# Reshaping a nanobody against YbaZ

The target is YbaZ from Nevskiaceae, an O(6)-alkylguanine repair protein. The site is a helix and its flanking loops, and the binder is a 122-residue nanobody.

Target: MTRVPSKPITAADAYPLIFAVIRRIPRGKVASYAQIAYAAGLPGRARMVGRALADAGGAGPKLPWHRVINAQGRIALPRSSEAYVEQKSRLIAEGVLFEGDRVSFTRYGWKRGSAPVLD

Starting nanobody: QVQLVESGGGLVQAGGSLRLSCAASGRSFSIFIMAWFRRAPGKEREFVAAINFIPGIPYYTDSVKGRFTISRDHAKNTVSLQMNSLRPEDTAVYYCAAVVRDYTTGKDLWSWGQGTRVTVSA

Structure prediction before any mutation:
Amino acid sequence: MTRVPSKPITAADAYPLIFAVIRRIPRGKVASYAQIAYAAGLPGRARMVGRALADAGGAGPKLPWHRVINAQGRIALPRSSEAYVEQKSRLIAEGVLFEGDRVSFTRYGWKRGSAPVLD
Amino acid sequence: QVQLVESGGGLVQAGGSLRLSCAASGRSFSIFIMAWFRRAPGKEREFVAAINFIPGIPYYTDSVKGRFTISRDHAKNTVSLQMNSLRPEDTAVYYCAAVVRDYTTGKDLWSWGQGTRVTVSA
Repeated sequence: MTRVPSKPITAADAYPLIFAVIRRIPRGKVASYAQIAYAAGLPGRARMVGRALADAGGAGPKLPWHRVINAQGRIALPRSSEAYVEQKSRLIAEGVLFEGDRVSFTRYGWKRGSAPVLD
Repeated sequence: QVQLVESGGGLVQAGGSLRLSCAASGRSFSIFIMAWFRRAPGKEREFVAAINFIPGIPYYTDSVKGRFTISRDHAKNTVSLQMNSLRPEDTAVYYCAAVVRDYTTGKDLWSWGQGTRVTVSA
């Protein structure tokens, strides 16, 4: 018996997994989109993490979306947007200090989410 | 560049109040966030409060919520911290900080004040 052919995971199937990982990021720590995808069992699906956060908009006020940044340590939102300033403010309030536009993963990276990672 | 000048520190008994102020000056910048940090003797600097300049949403560390109020004055580029119900553990040097965008370089950077001492006696 061969294994059942894999079927692409839809956004609706993946979102609960992604949100469960994001909820575990500690206050004062950050994780990249790729790290979240890996920890959610969705390696290589970093864009789906971004889509999940965009689709969650105002639907999850307790979701710590602000703790997710790109692999270069930057907030992925446009620098001119109010959402950029909000994310930066929330991180600052948790003790995360930016150097320019970047957050140090050495200092602030979530070690569990920085999967040994193979990516 | 941007210069930040704090004022309003001093000695106060527990239960008392102080109001800290911080004025930003300089040319060719815009301010997005102003914040207060503090450093108690022998401890690392910690976040106290911040306010984004637009739309003016404040953020507080848990230990000061309900006791401290951050506010801004747009016209004067000034932020204030009203500190009520002060406790001895609030004793620290309080630093004003701002996230500014330098128009000439386009870069965001922190500017820091020199600090103002707050002492809360039992």

All structures and binding outcomes here are computed predictions, not measurements. Numbering is sequential along each chain, not by an antibody scheme. Residues are the nanobody's unless marked as the target's.

The nanobody's CDR1 and CDR2 loops cover the target helix from Glu82 to Ala93, while CDR3 also reaches target loop residues Arg79 and Phe98. Each mutant is built on and compared with the current lead, initially the starting design.

## Asparagine in place of Ile54, aspartate in place of Gly106

Ile54 grazes target Glu82, and Gly106's backbone hydrogen-bonds to target Arg79. Do these replacements compromise binding?

Yes, predicted binding suffers badly, and no reliable pose emerges. Aspartate might attract arginine, but may distort a backbone shape that glycine allows.

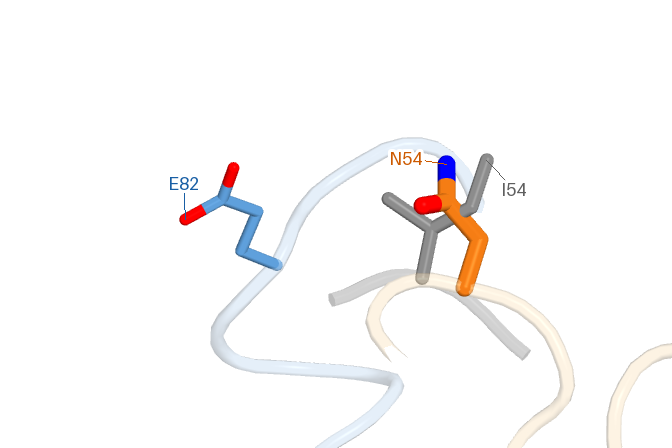
Asparagine (orange) in place of Ile54 (gray), with target Glu82 (blue). The close-ups each come from a single predicted structure, whose polar contacts are dashed; the discussion ignores those that don't recur across predictions.

## Glutamine in place of Phe32

Phe32 rests against target Val85. Is glutamine an improvement or a regression?

A large predicted regression, without a dependable pose. Losing a hydrophobic contact may be costly in this sequence context.

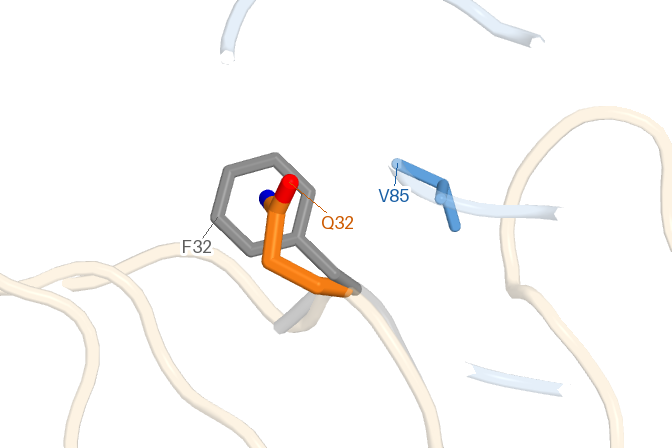
Glutamine in place of Phe32, with target Val85.

## Proline in place of Ile33, serine in place of Asn52

Ile33 nestles among target Val85, Lys88 and Ser89, while Asn52 skims target Val85 and Ser89. Is this pair a gain or a loss?

A heavy predicted loss, leaving the pose uncertain. Proline lacks a backbone hydrogen-bond donor and may deform CDR1.

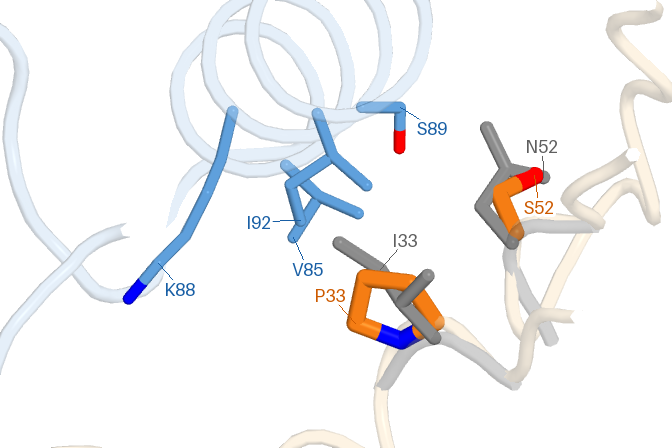
Proline and serine in place of Ile33 and Asn52, overlaid on the lead's pose with target Val85, Lys88 and Ser89.

## Arginine in place of Ile33, serine in place of Asn52

The same helix contacts are at stake. Keep, cut, or indifferent?

Cut; modelled binding worsens sharply, with no settled pose. Arginine may be repelled by target Lys88, though the shared serine could hurt both mutants.

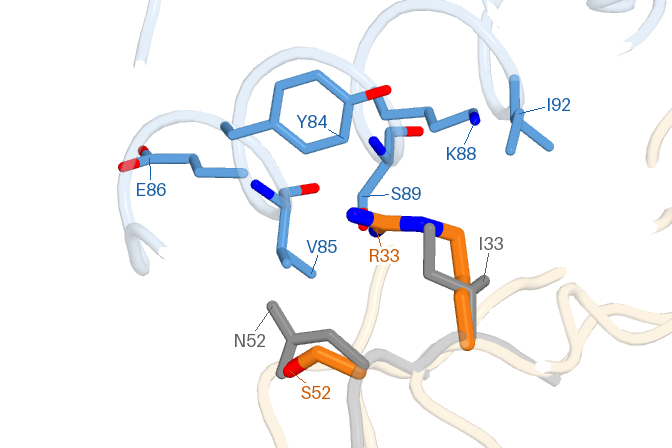
Arginine and serine in place of Ile33 and Asn52, overlaid on the lead's pose with target Val85, Lys88 and Ser89.

## Glutamine in place of Phe32, alanine in place of Pro58

Phe32 leans on target Val85, while Pro58 has no lasting contact. Does this pair compromise binding?

It doesn't; predicted binding strengthens, and this becomes the current lead. Gln32 only brushes target Val85, which Asn52 now presses against. Since glutamine alone fares poorly, alanine makes the difference, perhaps by letting CDR2 settle differently.

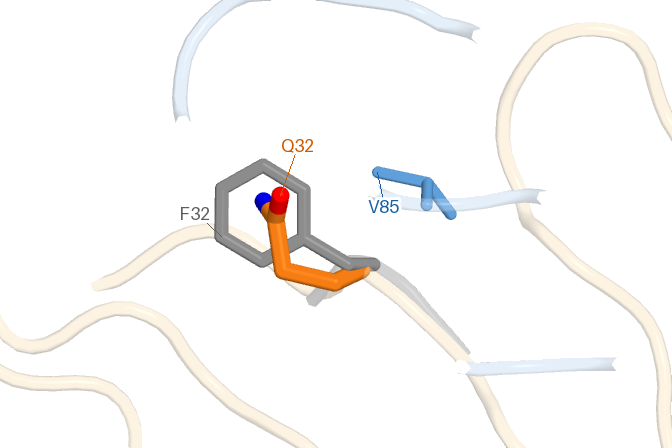
Glutamine in place of Phe32, with target Val85.

## Isoleucine in place of Trp110

Trp110 covers target Ile92 and Leu97 and hydrogen-bonds to target Phe98's backbone. Does isoleucine improve binding or set it back?

It sets predicted binding far back, and the pose is unresolved. Isoleucine cannot donate that hydrogen bond and is probably too small for the patch.

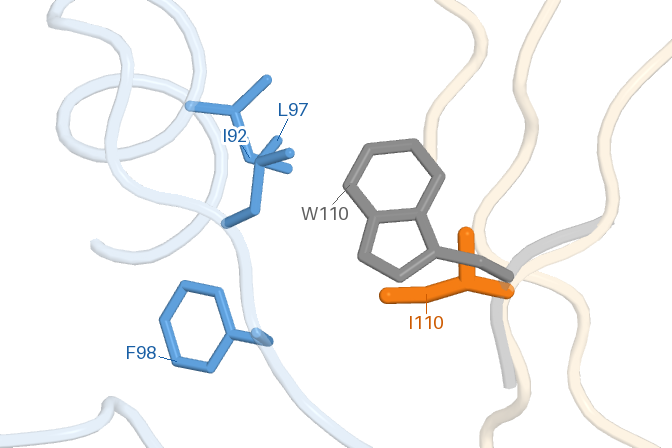
Isoleucine in place of Trp110, overlaid on the lead's pose with target Ile92, Leu97 and Phe98.

## Alanine in place of Pro55

Pro55, in CDR2, grazes target Glu82. Would alanine be a gain or a loss?

A predicted gain, and the current lead adopts it. Ala55 has no persistent contact, but Asn52 and Tyr59 now hydrogen-bond to target Glu86, and Gln32 takes over from Asn52 against target Val85. Removing proline's ring may free the loop to align its donors.

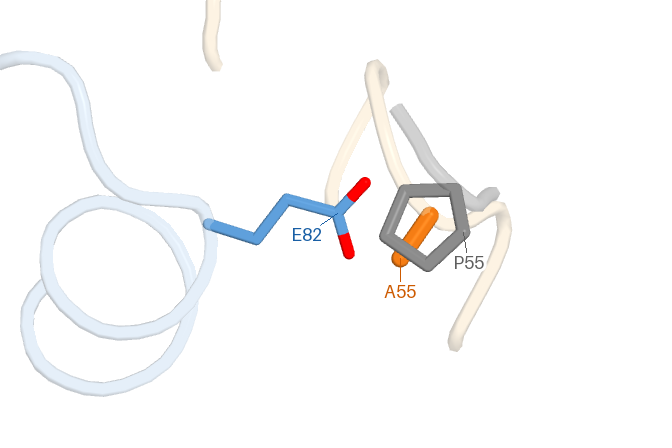
Alanine in place of Pro55, with target Glu82.

## Threonine in place of Ile33, asparagine in place of Asp108

Ile33 now also reaches target Ile92, and Asp108 forms salt bridges with target Arg79 and Lys88. What is the call?

Cut; computed binding drops steeply, with no trustworthy pose. Asparagine lacks the charge for salt bridges and threonine offers less hydrophobic surface, so either could be responsible.

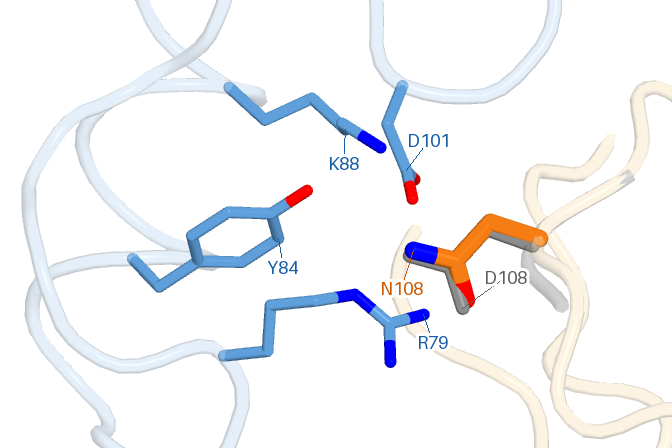
Asparagine in place of Asp108, overlaid on the lead's pose with target Arg79, Lys88 and Asp101.

## Tyrosine in place of Ile57, tryptophan in place of Lys107

Ile57 lightly touches target Glu86, as Lys107 does target Arg79. Do two aromatics compromise binding?

Yes, severely, in the prediction. Both light contacts persist, Trp107 brushes target Asp101, and Val99 settles against target Lys88. These contacts don't explain the drop.

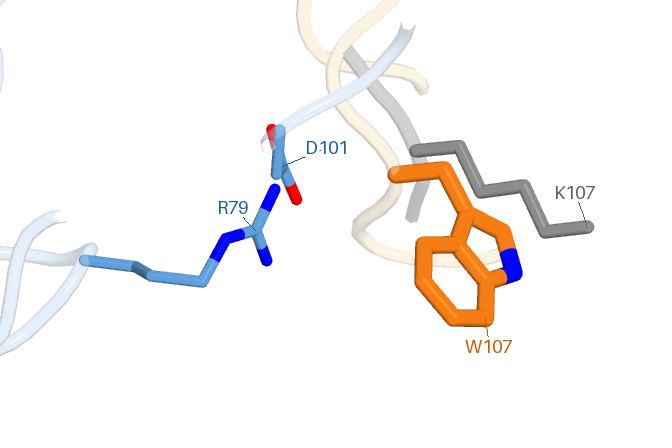
Tryptophan in place of Lys107, with target Arg79 and Asp101.

## Tyrosine in place of Ile33, lysine in place of Ile57

Ile33 sits against the target helix, and Ile57 skims target Glu86. Improvement or regression?

A major predicted regression, with no clear placement. Tyrosine may crowd the helix, outweighing any attraction between lysine and the glutamate.

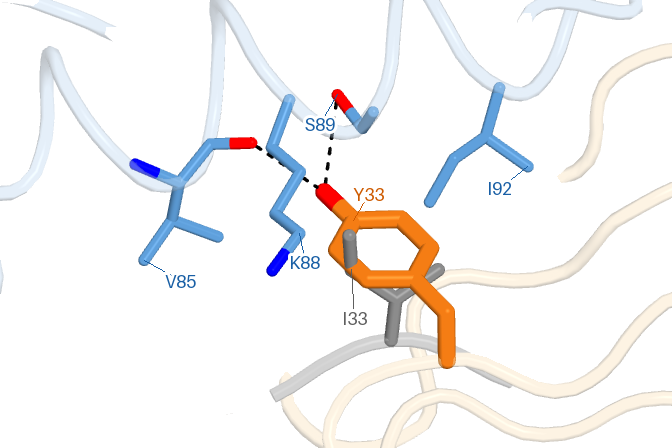
Tyrosine in place of Ile33, with target Val85, Lys88, Ser89 and Ile92.

## Phenylalanine in place of Tyr59

Tyr59 hydrogen-bonds to target Glu86 and lies across target Ser89, Arg90 and Ala93. Is removing its hydroxyl a gain or a loss?

A large predicted loss, and the pose becomes uncertain. The ring remains, so the hydrogen bond probably matters greatly.

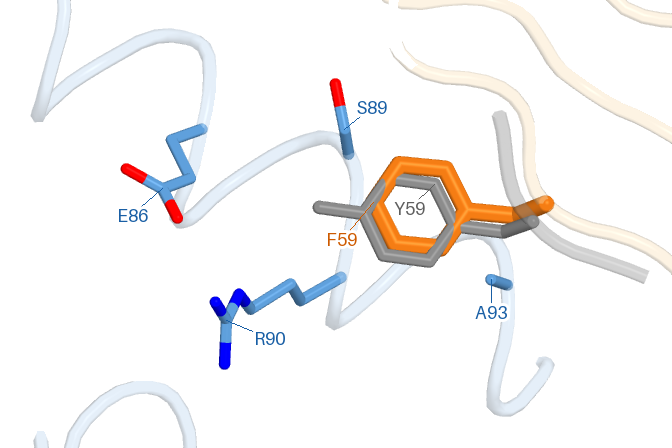
Phenylalanine in place of Tyr59, with target Glu86, Ser89, Arg90 and Ala93.

## Glutamine in place of Tyr59

Here an amide replaces both the ring on the helix and the hydroxyl at target Glu86. Keep, cut, or indifferent?

Cut; expected binding is far weaker, with no firm pose. Glutamine can donate hydrogen bonds but presumably lacks tyrosine's reach and flat surface.

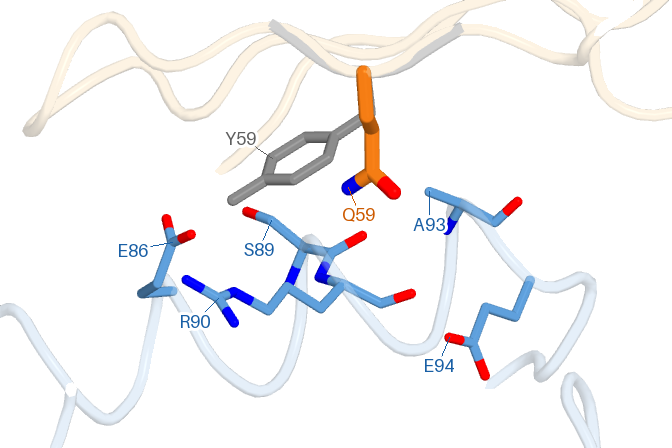
Glutamine in place of Tyr59, overlaid on the lead's pose with target Glu86, Ser89, Arg90 and Ala93.

## Threonine in place of Ser28

Ser28, in CDR1, makes no regular contact with the target. Does threonine compromise binding?

No, predicted binding is about the same, and the current lead stays. Thr28 also sits clear, so its extra methyl probably matters little.

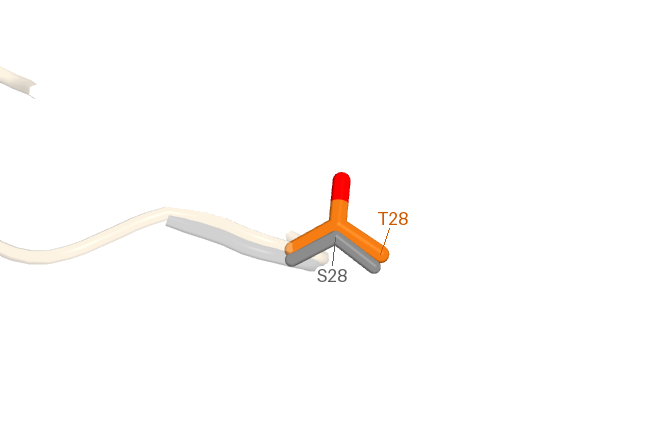
Threonine in place of Ser28, with no target residue near enough to draw.

## Lysine in place of Asn52, aspartate in place of Gly106

Asn52 hydrogen-bonds to target Glu86, and Gly106's backbone to target Arg79. Are complementary charges an improvement or a regression?

A steep predicted regression, without a convincing pose. Lysine may be too long, or aspartate may strain CDR3; matching charges still need suitable geometry.

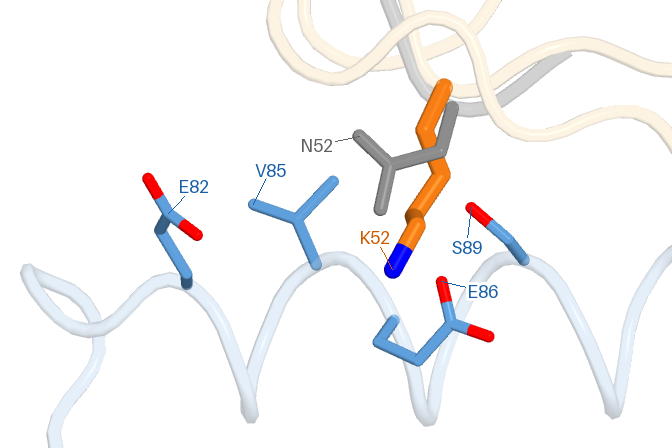
Lysine in place of Asn52, overlaid on the lead's pose with target Glu82, Val85, Glu86 and Ser89.

## Leucine in place of Ile54, glycine in place of Asp108

Ile54 now rests on target Glu82 and Val85, while Asp108 bridges target Arg79 and Lys88. Gain or loss?

A severe modelled loss, with the placement unresolved. Removing the carboxylate seems the likelier cause, though leucine's different branching may contribute.

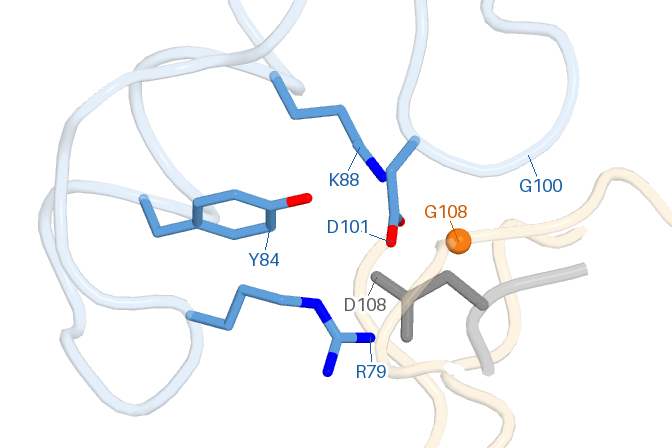
Glycine in place of Asp108, overlaid on the lead's pose with target Arg79, Lys88 and Asp101.

## Phenylalanine in place of Ile33, tyrosine in place of Asp108

Rings replace both Ile33 on the helix and Asp108 in its salt bridges. Is this mutant worth keeping?

No; predicted binding is much worse, with no reliable pose. Crowding and lost charge are both plausible causes.

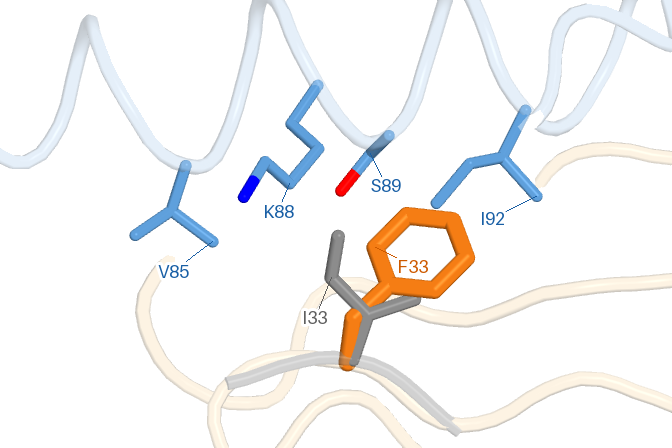
Phenylalanine in place of Ile33, overlaid on the lead's pose with target Val85, Lys88, Ser89 and Ile92.

## Threonine in place of Ile33, tryptophan in place of Val99

Ile33's contacts include target Lys88 and Ile92, which Val99 just reaches. Does this pair compromise binding?

Yes, computed binding falls sharply, and no pose is convincing. Threonine may underfill its space, or tryptophan overfill the neighbouring one.

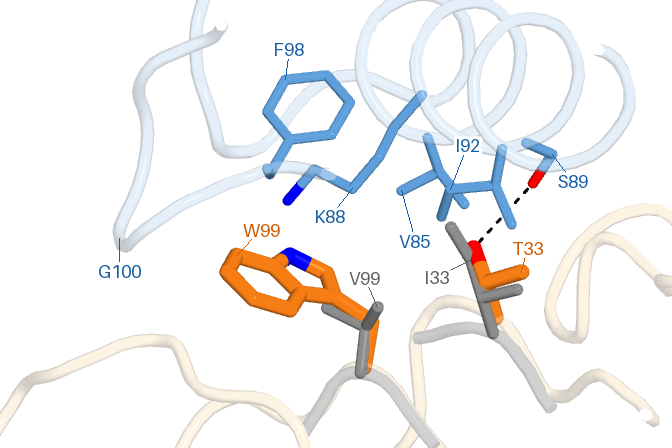
Threonine and tryptophan in place of Ile33 and Val99, with target Val85, Lys88, Ile92 and Phe98.

## Asparagine in place of Ile57, threonine in place of Tyr103

Ile57 grazes target Glu86, and Tyr103 has no stable contact. Improvement or regression?

A predicted improvement, and both replacements join the current lead. Asn57 lies against target Glu86 and hydrogen-bonds to it, while Phe47 loses its packing with target Ile92, and Arg101 with target Arg79. An amide likely suits the carboxylate better than a hydrocarbon does, though Thr103's share cannot be separated.

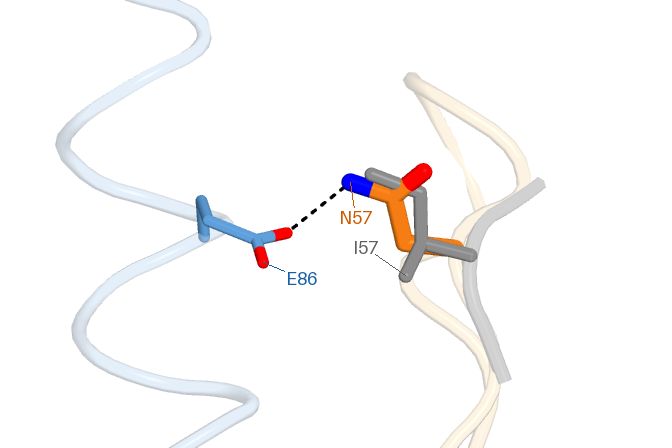
Asparagine in place of Ile57, with target Glu86.

## What does this target want from a binder?

The best design carries Gln32, Ala55, Asn57, Ala58 and Thr103. It is predicted to bind far better than the start, with moderate confidence in its interface.

Best design: QVQLVESGGGLVQAGGSLRLSCAASGRSFSIQIMAWFRRAPGKEREFVAAINFIAGNAYYTDSVKGRFTISRDHAKNTVSLQMNSLRPEDTAVYYCAAVVRDTTTGKDLWSWGQGTRVTVSA

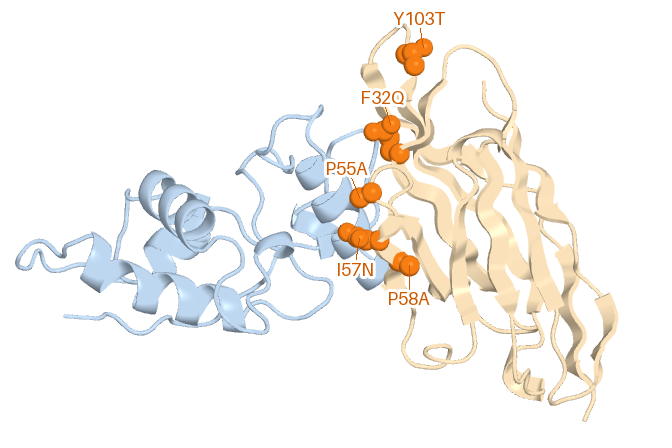
The final complex, with the target pale blue, the nanobody pale orange and side chains that differ from the start as orange spheres.

The predictions favor aromatics that both pack and donate a hydrogen bond: Tyr59 along the helix, bonded to target Glu86, and Trp110 over target Ile92 and Leu97, bonded to target Phe98's backbone. Single replacements support both.

They also favor a compact hydrophobic residue at position 33, a negative charge at 108 for target Arg79 and Lys88, glycine at 106, and small neutral donors at 52 and 57 around target Glu86. These preferences rest on paired replacements and are less certain.

Alanine is favored over proline at 55 and, alongside Gln32, at 58, although neither alanine steadily touches the target. The predictions argue against trimming the two aromatics, removing the charge at 108, or putting bulky or charged side chains at 33.